# Mutating a minibinder against a bacterial nicotinate-nucleotide adenylyltransferase

The target was a probable nicotinate-nucleotide adenylyltransferase from bacteria.

Target sequence: MRIGVYGGSFNPPHAGHALVAAWLRWTDRVDEVWLMPAFGHPFDKVNAPFDVRLALCEAVASSVGAWVKVCSVERDLPAPSYTIHTLDHLARAHPAHAFRLGVGADVLPETPKWRAWDRILADYDPIVVGRAGWPTPEGAVDFPGISSTEIRRRAAAGEPIDALVIAATRDRIQAIYGSGPESVT

Starting binder sequence: MRRPFTEEDIEEFLRILSEILERSEDIGDIISAIDKIFELKKEGDPEAVIEVARELLEEEKDSPFATQLRPFLTWLLMRLLGISEEEAIRFLNQ

Here is the predicted structure of the unmutated complex.
Amino acid sequence: MRIGVYGGSFNPPHAGHALVAAWLRWTDRVDEVWLMPAFGHPFDKVNAPFDVRLALCEAVASSVGAWVKVCSVERDLPAPSYTIHTLDHLARAHPAHAFRLGVGADVLPETPKWRAWDRILADYDPIVVGRAGWPTPEGAVDFPGISSTEIRRRAAAGEPIDALVIAATRDRIQAIYGSGPESVT
Amino acid sequence: MRRPFTEEDIEEFLRILSEILERSEDIGDIISAIDKIFELKKEGDPEAVIEVARELLEEEKDSPFATQLRPFLTWLLMRLLGISEEEAIRFLNQ
């Protein structure tokens, strides 16, 4: 199968991620979309814990369909996590699949500096996906007004997030980002 | 004559869907239902495409986005099946 690897912090995942996944599949770029939450330092206060973000991504995948999967592979790889090593690992583990990398418009200017970027281009044929607050390159897709930053801001302020997130994730997102000790900081 | 279904048509549809979903509780269910239409189109089953579209309209008839959903499914049937607007409206009403 053709697999689109959609990497990101997913802090939290949201409706925009689901819409981009649908775009990748309905435009016949991929057969499945694998959401791949970035693995970070255990004490990284910028992101919710990896297992929390993973569980939220699982809830998105369950709501959208069996063609969306969640990939926890970065937790199992040696630090530091290089995208080329992750993609090579996935390709070796799944020889029946062809992987393409989804790259957000917000990180696109930095990609020429990535380890083995020429190999990523040649072997994994990146797809540029839109990102709220960033210019959308030709051939990319964007859903303005849907961003993890805005969701975190609304949750912390007690503002509604319903229109920005998948319903199955709403109460958990509110609890993670809008209440308890973390919201006081 | 019908023009080919393009990536721009899918992008426009998804933008319209995102606007509807500001009024909806569950984008995931709508994406899932629409993906079933694309699966059935890939399998070459136009009658099933029409049936799933009718079912979605019926299920969402009381929803806040019902008035927007019918024009979008009409447009989608026209693009996926290569039928006229009049034919798509007729199929959705049956």

All structures and binding effects described here were predicted by computation, and none was measured.

## Step 1: Glu11 to Tyr

Mutating Glu11 to Tyr, in the binder's first helix, decreased predicted affinity. The glutamate had only grazed target Trp23 and Val141, whereas the tyrosine lay against Val141 and hydrogen-bonded to the backbone of target Ala140. Binder Ile10 lost contact with target Trp26, but these mixed changes did not clearly explain the result. The starting design remained the baseline.

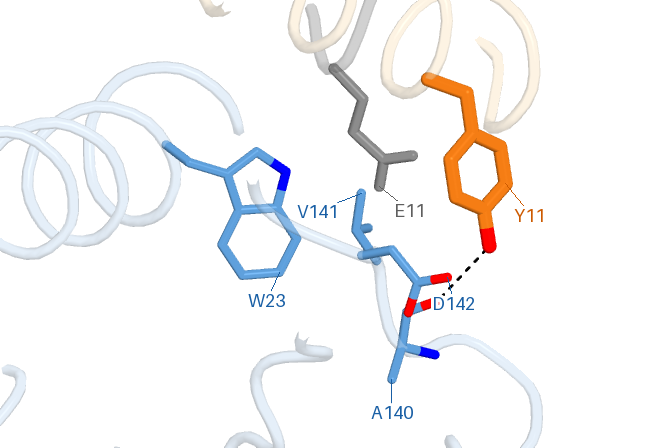
Binder Glu11 (gray) to Tyr (orange), with target Trp23, Ala140, Val141 and Asp142 in blue. The close-ups each come from a single predicted structure, whose polar contacts are dashed; a bond that most other predictions lack is treated as absent in the text.

## Step 2: Phe38 to Tyr and Glu39 to Gln

Phe38 to Tyr and Glu39 to Gln, both in the binder's second helix, were together expected to hurt binding. Tyr38 kept the contact with target Trp26 and added target Arg25, while Gln39 replaced a salt bridge to Arg25 with a hydrogen bond. Losing that charge pair may have outweighed gains such as a salt bridge from binder Lys42 to target Asp31, though neither mutation was tested alone. Both were dropped.

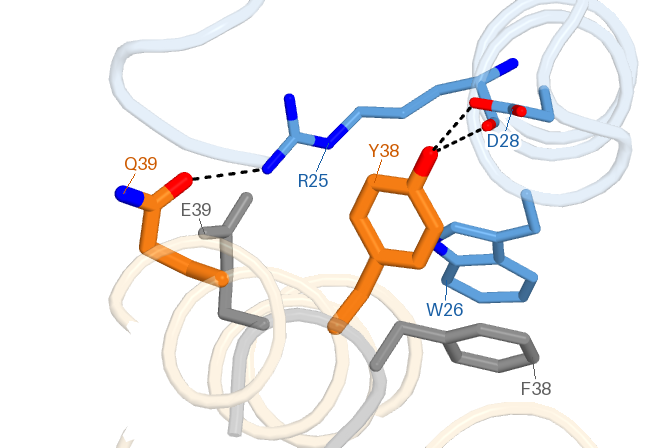
Binder Phe38 to Tyr and Glu39 to Gln, beside target Arg25, Trp26 and Asp28.

## Step 3: Glu22 to Arg and Asp29 to Thr

With Glu22 to Arg in the first helix and Asp29 to Thr in the second, the binder was less likely to bind, by the model. Position 22 traded a faint contact with target Ala163 for a hydrogen bond to the backbone of target Pro144, and position 29 still only brushed target Ser63. These contacts did not account for the decline, and the baseline stood.

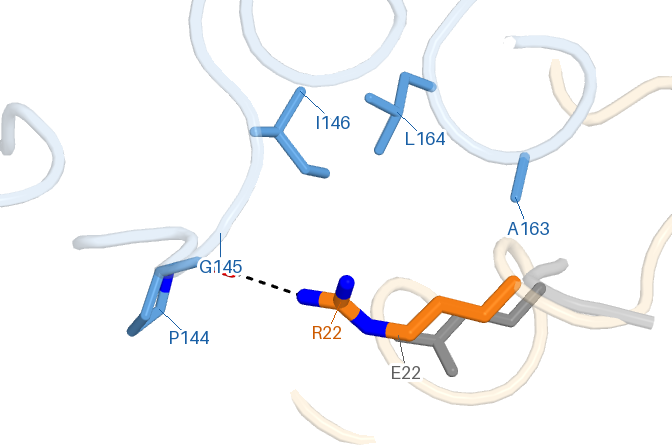
Binder Glu22 to Arg, near target Pro144, Ile146 and Ala163.

## Step 4: Ile10 to Glu

Predicted affinity increased when Ile10, in the binder's first helix, became Glu. The isoleucine had rested on target Trp26 and Thr27. The glutamate kept Thr27 and formed a salt bridge with target Arg29.

The binder also shifted on the target: its Glu7 gave up a salt bridge to Arg29, and its Leu14 left target Trp26 and gained target Leu19. An acid at position 10 probably suited the nearby arginine, although the repositioning may also have contributed. This design became the baseline.

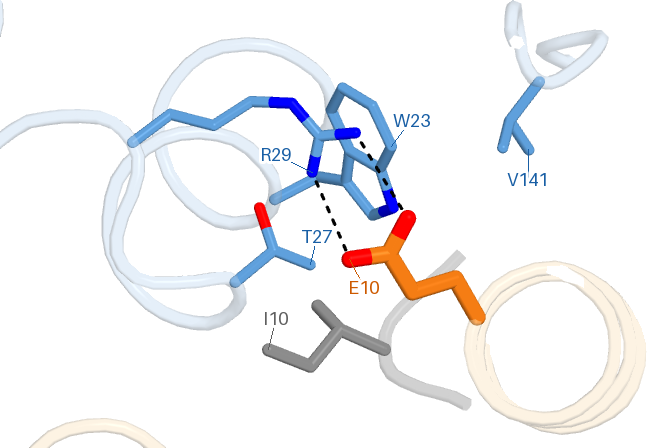
Binder Ile10 to Glu, with the old binder laid onto the new pose, near target Trp23, Thr27 and Arg29.

## Step 5: Glu11 to Lys and Phe13 to Met

The binder's first helix next received Glu11 to Lys and Phe13 to Met, a pair expected to help binding. Lys11 settled against target Val141, which the glutamate had hardly reached. Met13 met target Thr27, whereas the phenylalanine had leaned on target Trp23 and Trp26. Farther along, binder Leu21 gained target Pro144 and Ile146 but lost target Leu19.

Lysine's long hydrocarbon stem can cover a valine, which may have helped, but the credit could not be divided. Both mutations were carried forward.

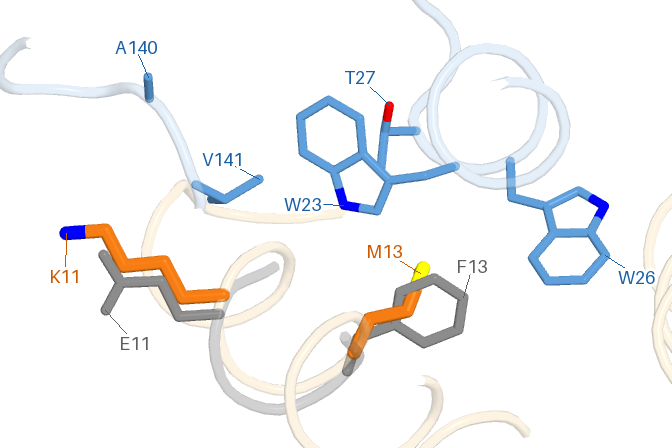
Binder Glu11 to Lys and Phe13 to Met, with target Trp23, Trp26, Thr27 and Val141.

## Step 6: Glu10 to Leu and Phe38 to Trp

Changing binder Glu10 to Leu and Phe38 to Trp lowered predicted affinity. Leu10 packed against target Trp23, Trp26 and Thr27 but could not keep the salt bridge to target Arg29, which passed back to binder Glu7. Trp38 spread across target Arg25, Trp26 and Asp28 and hydrogen-bonded to the Trp26 backbone. Removing the acid plausibly cost more than the extra packing returned, though the bulky tryptophan could also have been responsible. Neither mutation was kept.

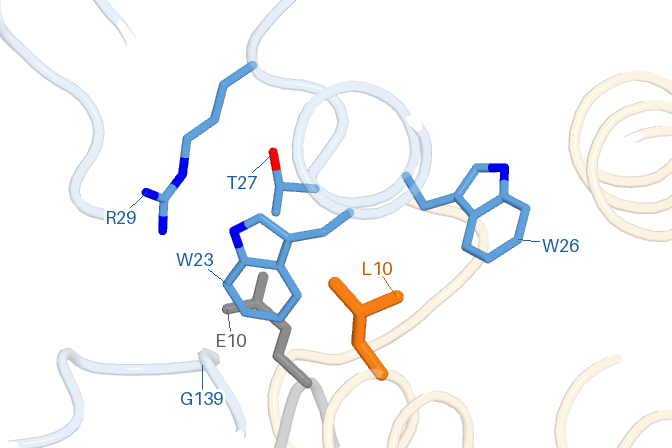
Binder Glu10 to Leu, among target Trp23, Trp26, Thr27 and Arg29.

## Step 7: Glu10 to Gln and Ser24 to Glu

Glu10 to Gln, combined with Ser24 to Glu in the loop after the first helix, made the binder far less likely to bind, by the model. Glutamine, similar in shape to glutamate but uncharged, stayed against target Trp23 and Thr27. However, the salt bridge to target Arg29 disappeared, as did a hydrogen bond from the binder's backbone to Trp23.

Position 24 only skimmed target Ala163 before and after. That suggested the lost charge as the main cause, without clearing Glu24. The baseline was unchanged.

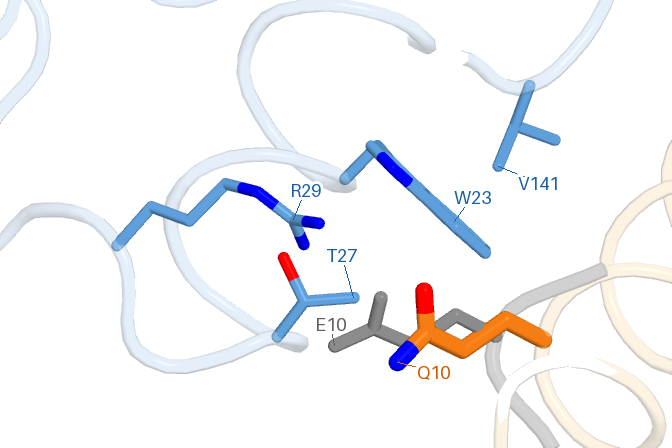
Binder Glu10 to Gln, with target Trp23, Thr27 and Arg29.

## Step 8: Ser18 to Ala and Ile34 to Met

Ser18 to Ala in the binder's first helix and Ile34 to Met in its second were expected to hurt binding. Serine had sat against target Pro144, which the smaller alanine scarcely reached, while Met34 preserved the contact with target Trp26. Elsewhere, binder Leu14 lost target Asp142, and binder Lys42 neared the similarly charged target Arg2. Looser packing or repulsion might have contributed, and the pair was discarded.

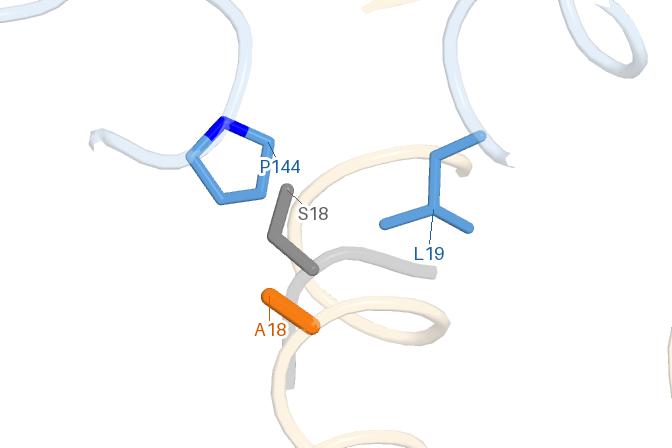
Binder Ser18 to Ala, beside target Leu19 and Pro144.

## Step 9: Leu14 to Ile and Leu21 to Met

After Leu14 to Ile and Leu21 to Met, both in the first helix, the binder was more likely to bind, by the model. Ile14 retained target Trp23, Val141 and Phe143 while releasing Leu19 and Asp142. Met21 kept target Pro144 and Ile146 and extended to Ala15 and Leu19. Binder Pro4 and Phe5 also gained contacts with target Asp28 and Thr27, respectively.

Methionine's longer, flexible chain may have filled this hydrophobic patch more fully, but neither mutation was isolated. Both entered the baseline.

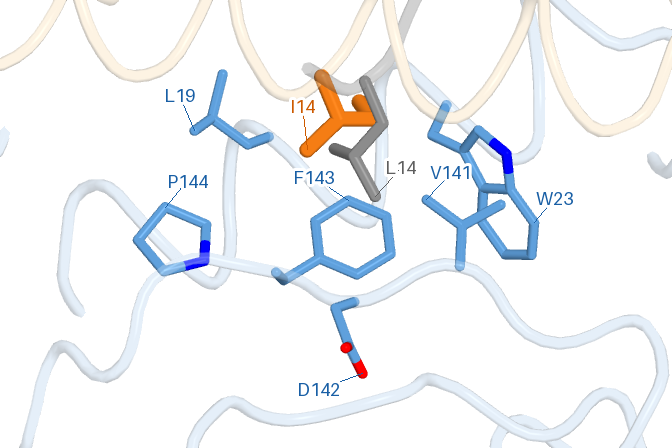
Binder Leu14 to Ile, with target Leu19, Trp23, Val141 and Phe143.

## Step 10: Glu7 to Leu and Lys42 to Phe

Predicted affinity stayed about level with Glu7 to Leu in the binder's first helix and Lys42 to Phe in its second. Leu7 firmed up a marginal contact with target Gly139. Phe42 removed a positive charge near target Arg25 but hardly engaged that residue or target Trp26. Either both effects were small or they cancelled, and the baseline was retained.

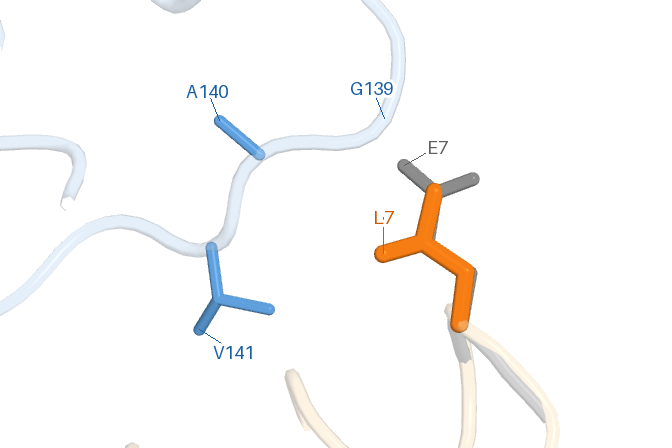
Binder Glu7 to Leu, near target Gly139, Ala140 and Val141.

## Step 11: Pro4 to Val

Pro4 to Val, in the binder's opening loop, was expected neither to help nor to hurt. Proline had lain against target Thr27 and Asp28, while valine found no lasting partner. Binder Phe5 also lost Thr27, and binder Met13 gained target Trp26. The loop's contacts therefore seemed dispensable or easily offset. Pro4 stayed in the baseline.

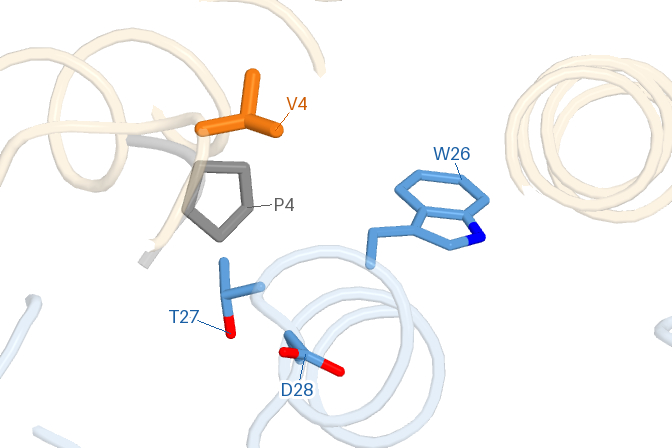
Binder Pro4 to Val, with target Trp26, Thr27 and Asp28.

## Step 12: Arg2 to Lys and Ile31 to Leu

With Arg2 to Lys in its opening loop and Ile31 to Leu in its second helix, the binder was about as likely to bind, by the model. Lys2 lost what had been only a glancing contact with target Asp28. Leu31 covered target Ala18, Leu19 and Trp26, just as isoleucine had. Both swaps preserved side-chain chemistry, which probably explained the tie, and neither was adopted.

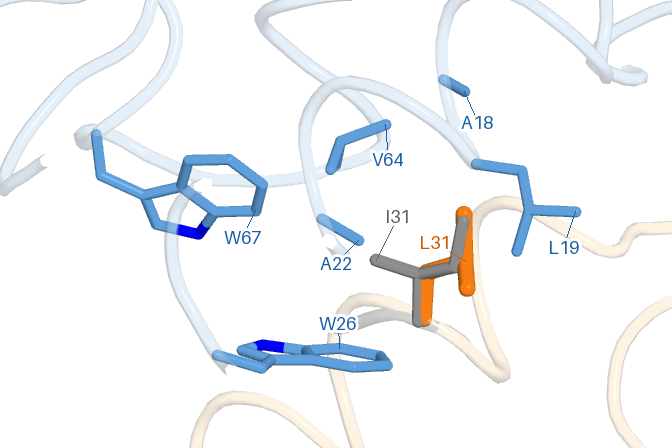
Binder Ile31 to Leu, among target Ala18, Leu19, Ala22 and Trp26.

## Step 13: Ser32 to Ala

Ser32 to Ala, in the binder's second helix, left predicted affinity essentially unchanged. Serine had been at the fringe of target Ser63 and Val64, and alanine made closer contact with Val64. A lone methyl group presumably buried too little surface to matter, and the baseline kept its serine.

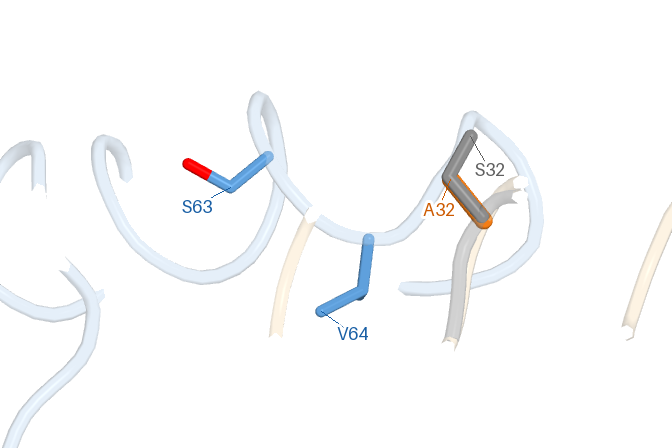
Binder Ser32 to Ala, beside target Ser63 and Val64.

## Step 14: Asp26 to Trp and Phe38 to Met

Pairing Asp26 to Trp, in the loop between the binder's first two helices, with Phe38 to Met decreased predicted affinity. Each position kept its target partner, Ala167 and Trp26 respectively. However, binder Glu25 came close to another acid, target Asp162, and binder Glu10 lost its hydrogen bond to target Trp23. These changes, or the loss of the aromatic ring at position 38, could have been responsible. The pair was set aside.

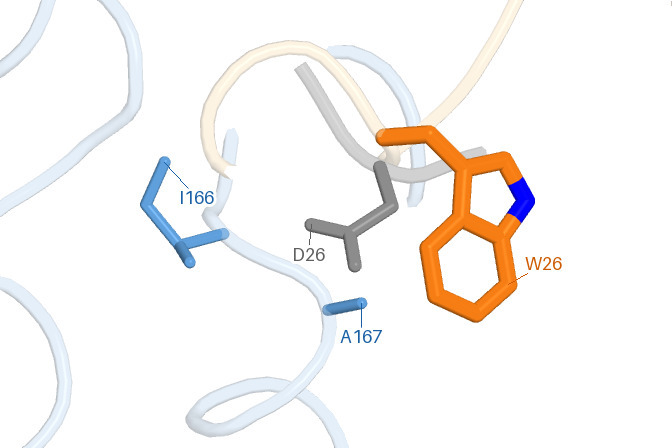
Binder Asp26 to Trp, near target Ile166 and Ala167.

## Step 15: Ile31 to Leu

On its own, binder Ile31 to Leu was expected to make little difference to binding. Leucine again took over the contacts with target Ala18, Leu19 and Trp26, suggesting that this patch accepted either branched hydrophobic side chain. Ile31 remained in place.

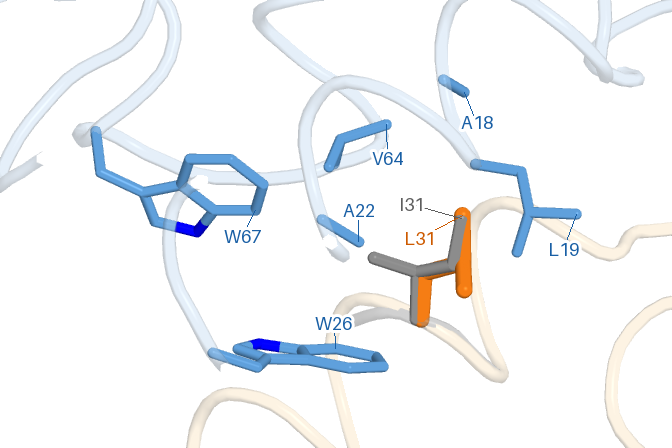
Binder Ile31 to Leu, with target Ala18, Leu19, Trp26 and Trp67.

## The final design and what the target wants

The best design was the baseline from step 9, carrying Ile10 to Glu, Glu11 to Lys, Phe13 to Met, Leu14 to Ile and Leu21 to Met. By the model, it was far more likely to bind than the starting design, and its interface was predicted with confidence.

Final binder sequence: MRRPFTEEDEKEMIRILSEIMERSEDIGDIISAIDKIFELKKEGDPEAVIEVARELLEEEKDSPFATQLRPFLTWLLMRLLGISEEEAIRFLNQ

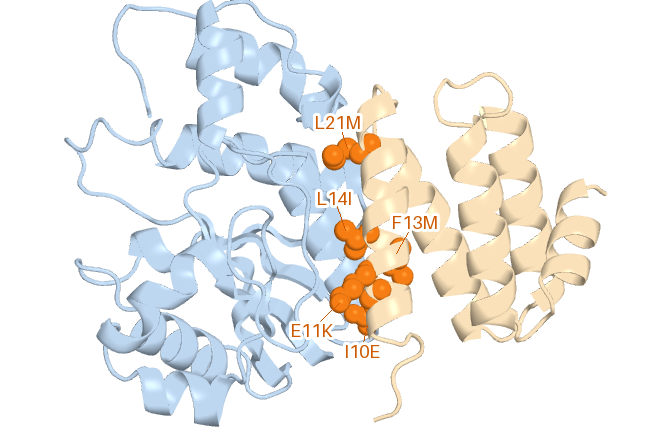
The final complex, with the target pale blue, the binder pale orange and side chains that differ from the start as orange spheres.

On the binder's first helix, the predictions favored an acid at position 10, facing target Arg29. This was the only gain traced to a single mutation, and both pairs that removed it lowered predicted affinity. They also favored, in pairs, Lys11 with Met13 against target Val141 and Thr27, and Ile14 with Met21 over the hydrophobic surface that included target Leu19, Trp23, Phe143 and Ile146.

On the second helix, the favored design gathered hydrophobic Ile31, Ile34 and Phe38 around target Trp26, with Leu an acceptable substitute at position 31. Binder Asp35 and Glu39 formed salt bridges with target Arg25, and Asp35, which was never mutated, also hydrogen-bonded to target Trp26 and Trp67.

The predictions argued against neutralizing binder Glu10 and, less firmly because the evidence came only from pairs, against replacing Phe38, neutralizing Glu39 or shrinking Ser18. Extra contacts at the margins brought no clear predicted benefit. Overall, the predictions favored acids facing the target's arginines and well-fitted hydrophobic side chains around its Leu19, Trp23 and Trp26.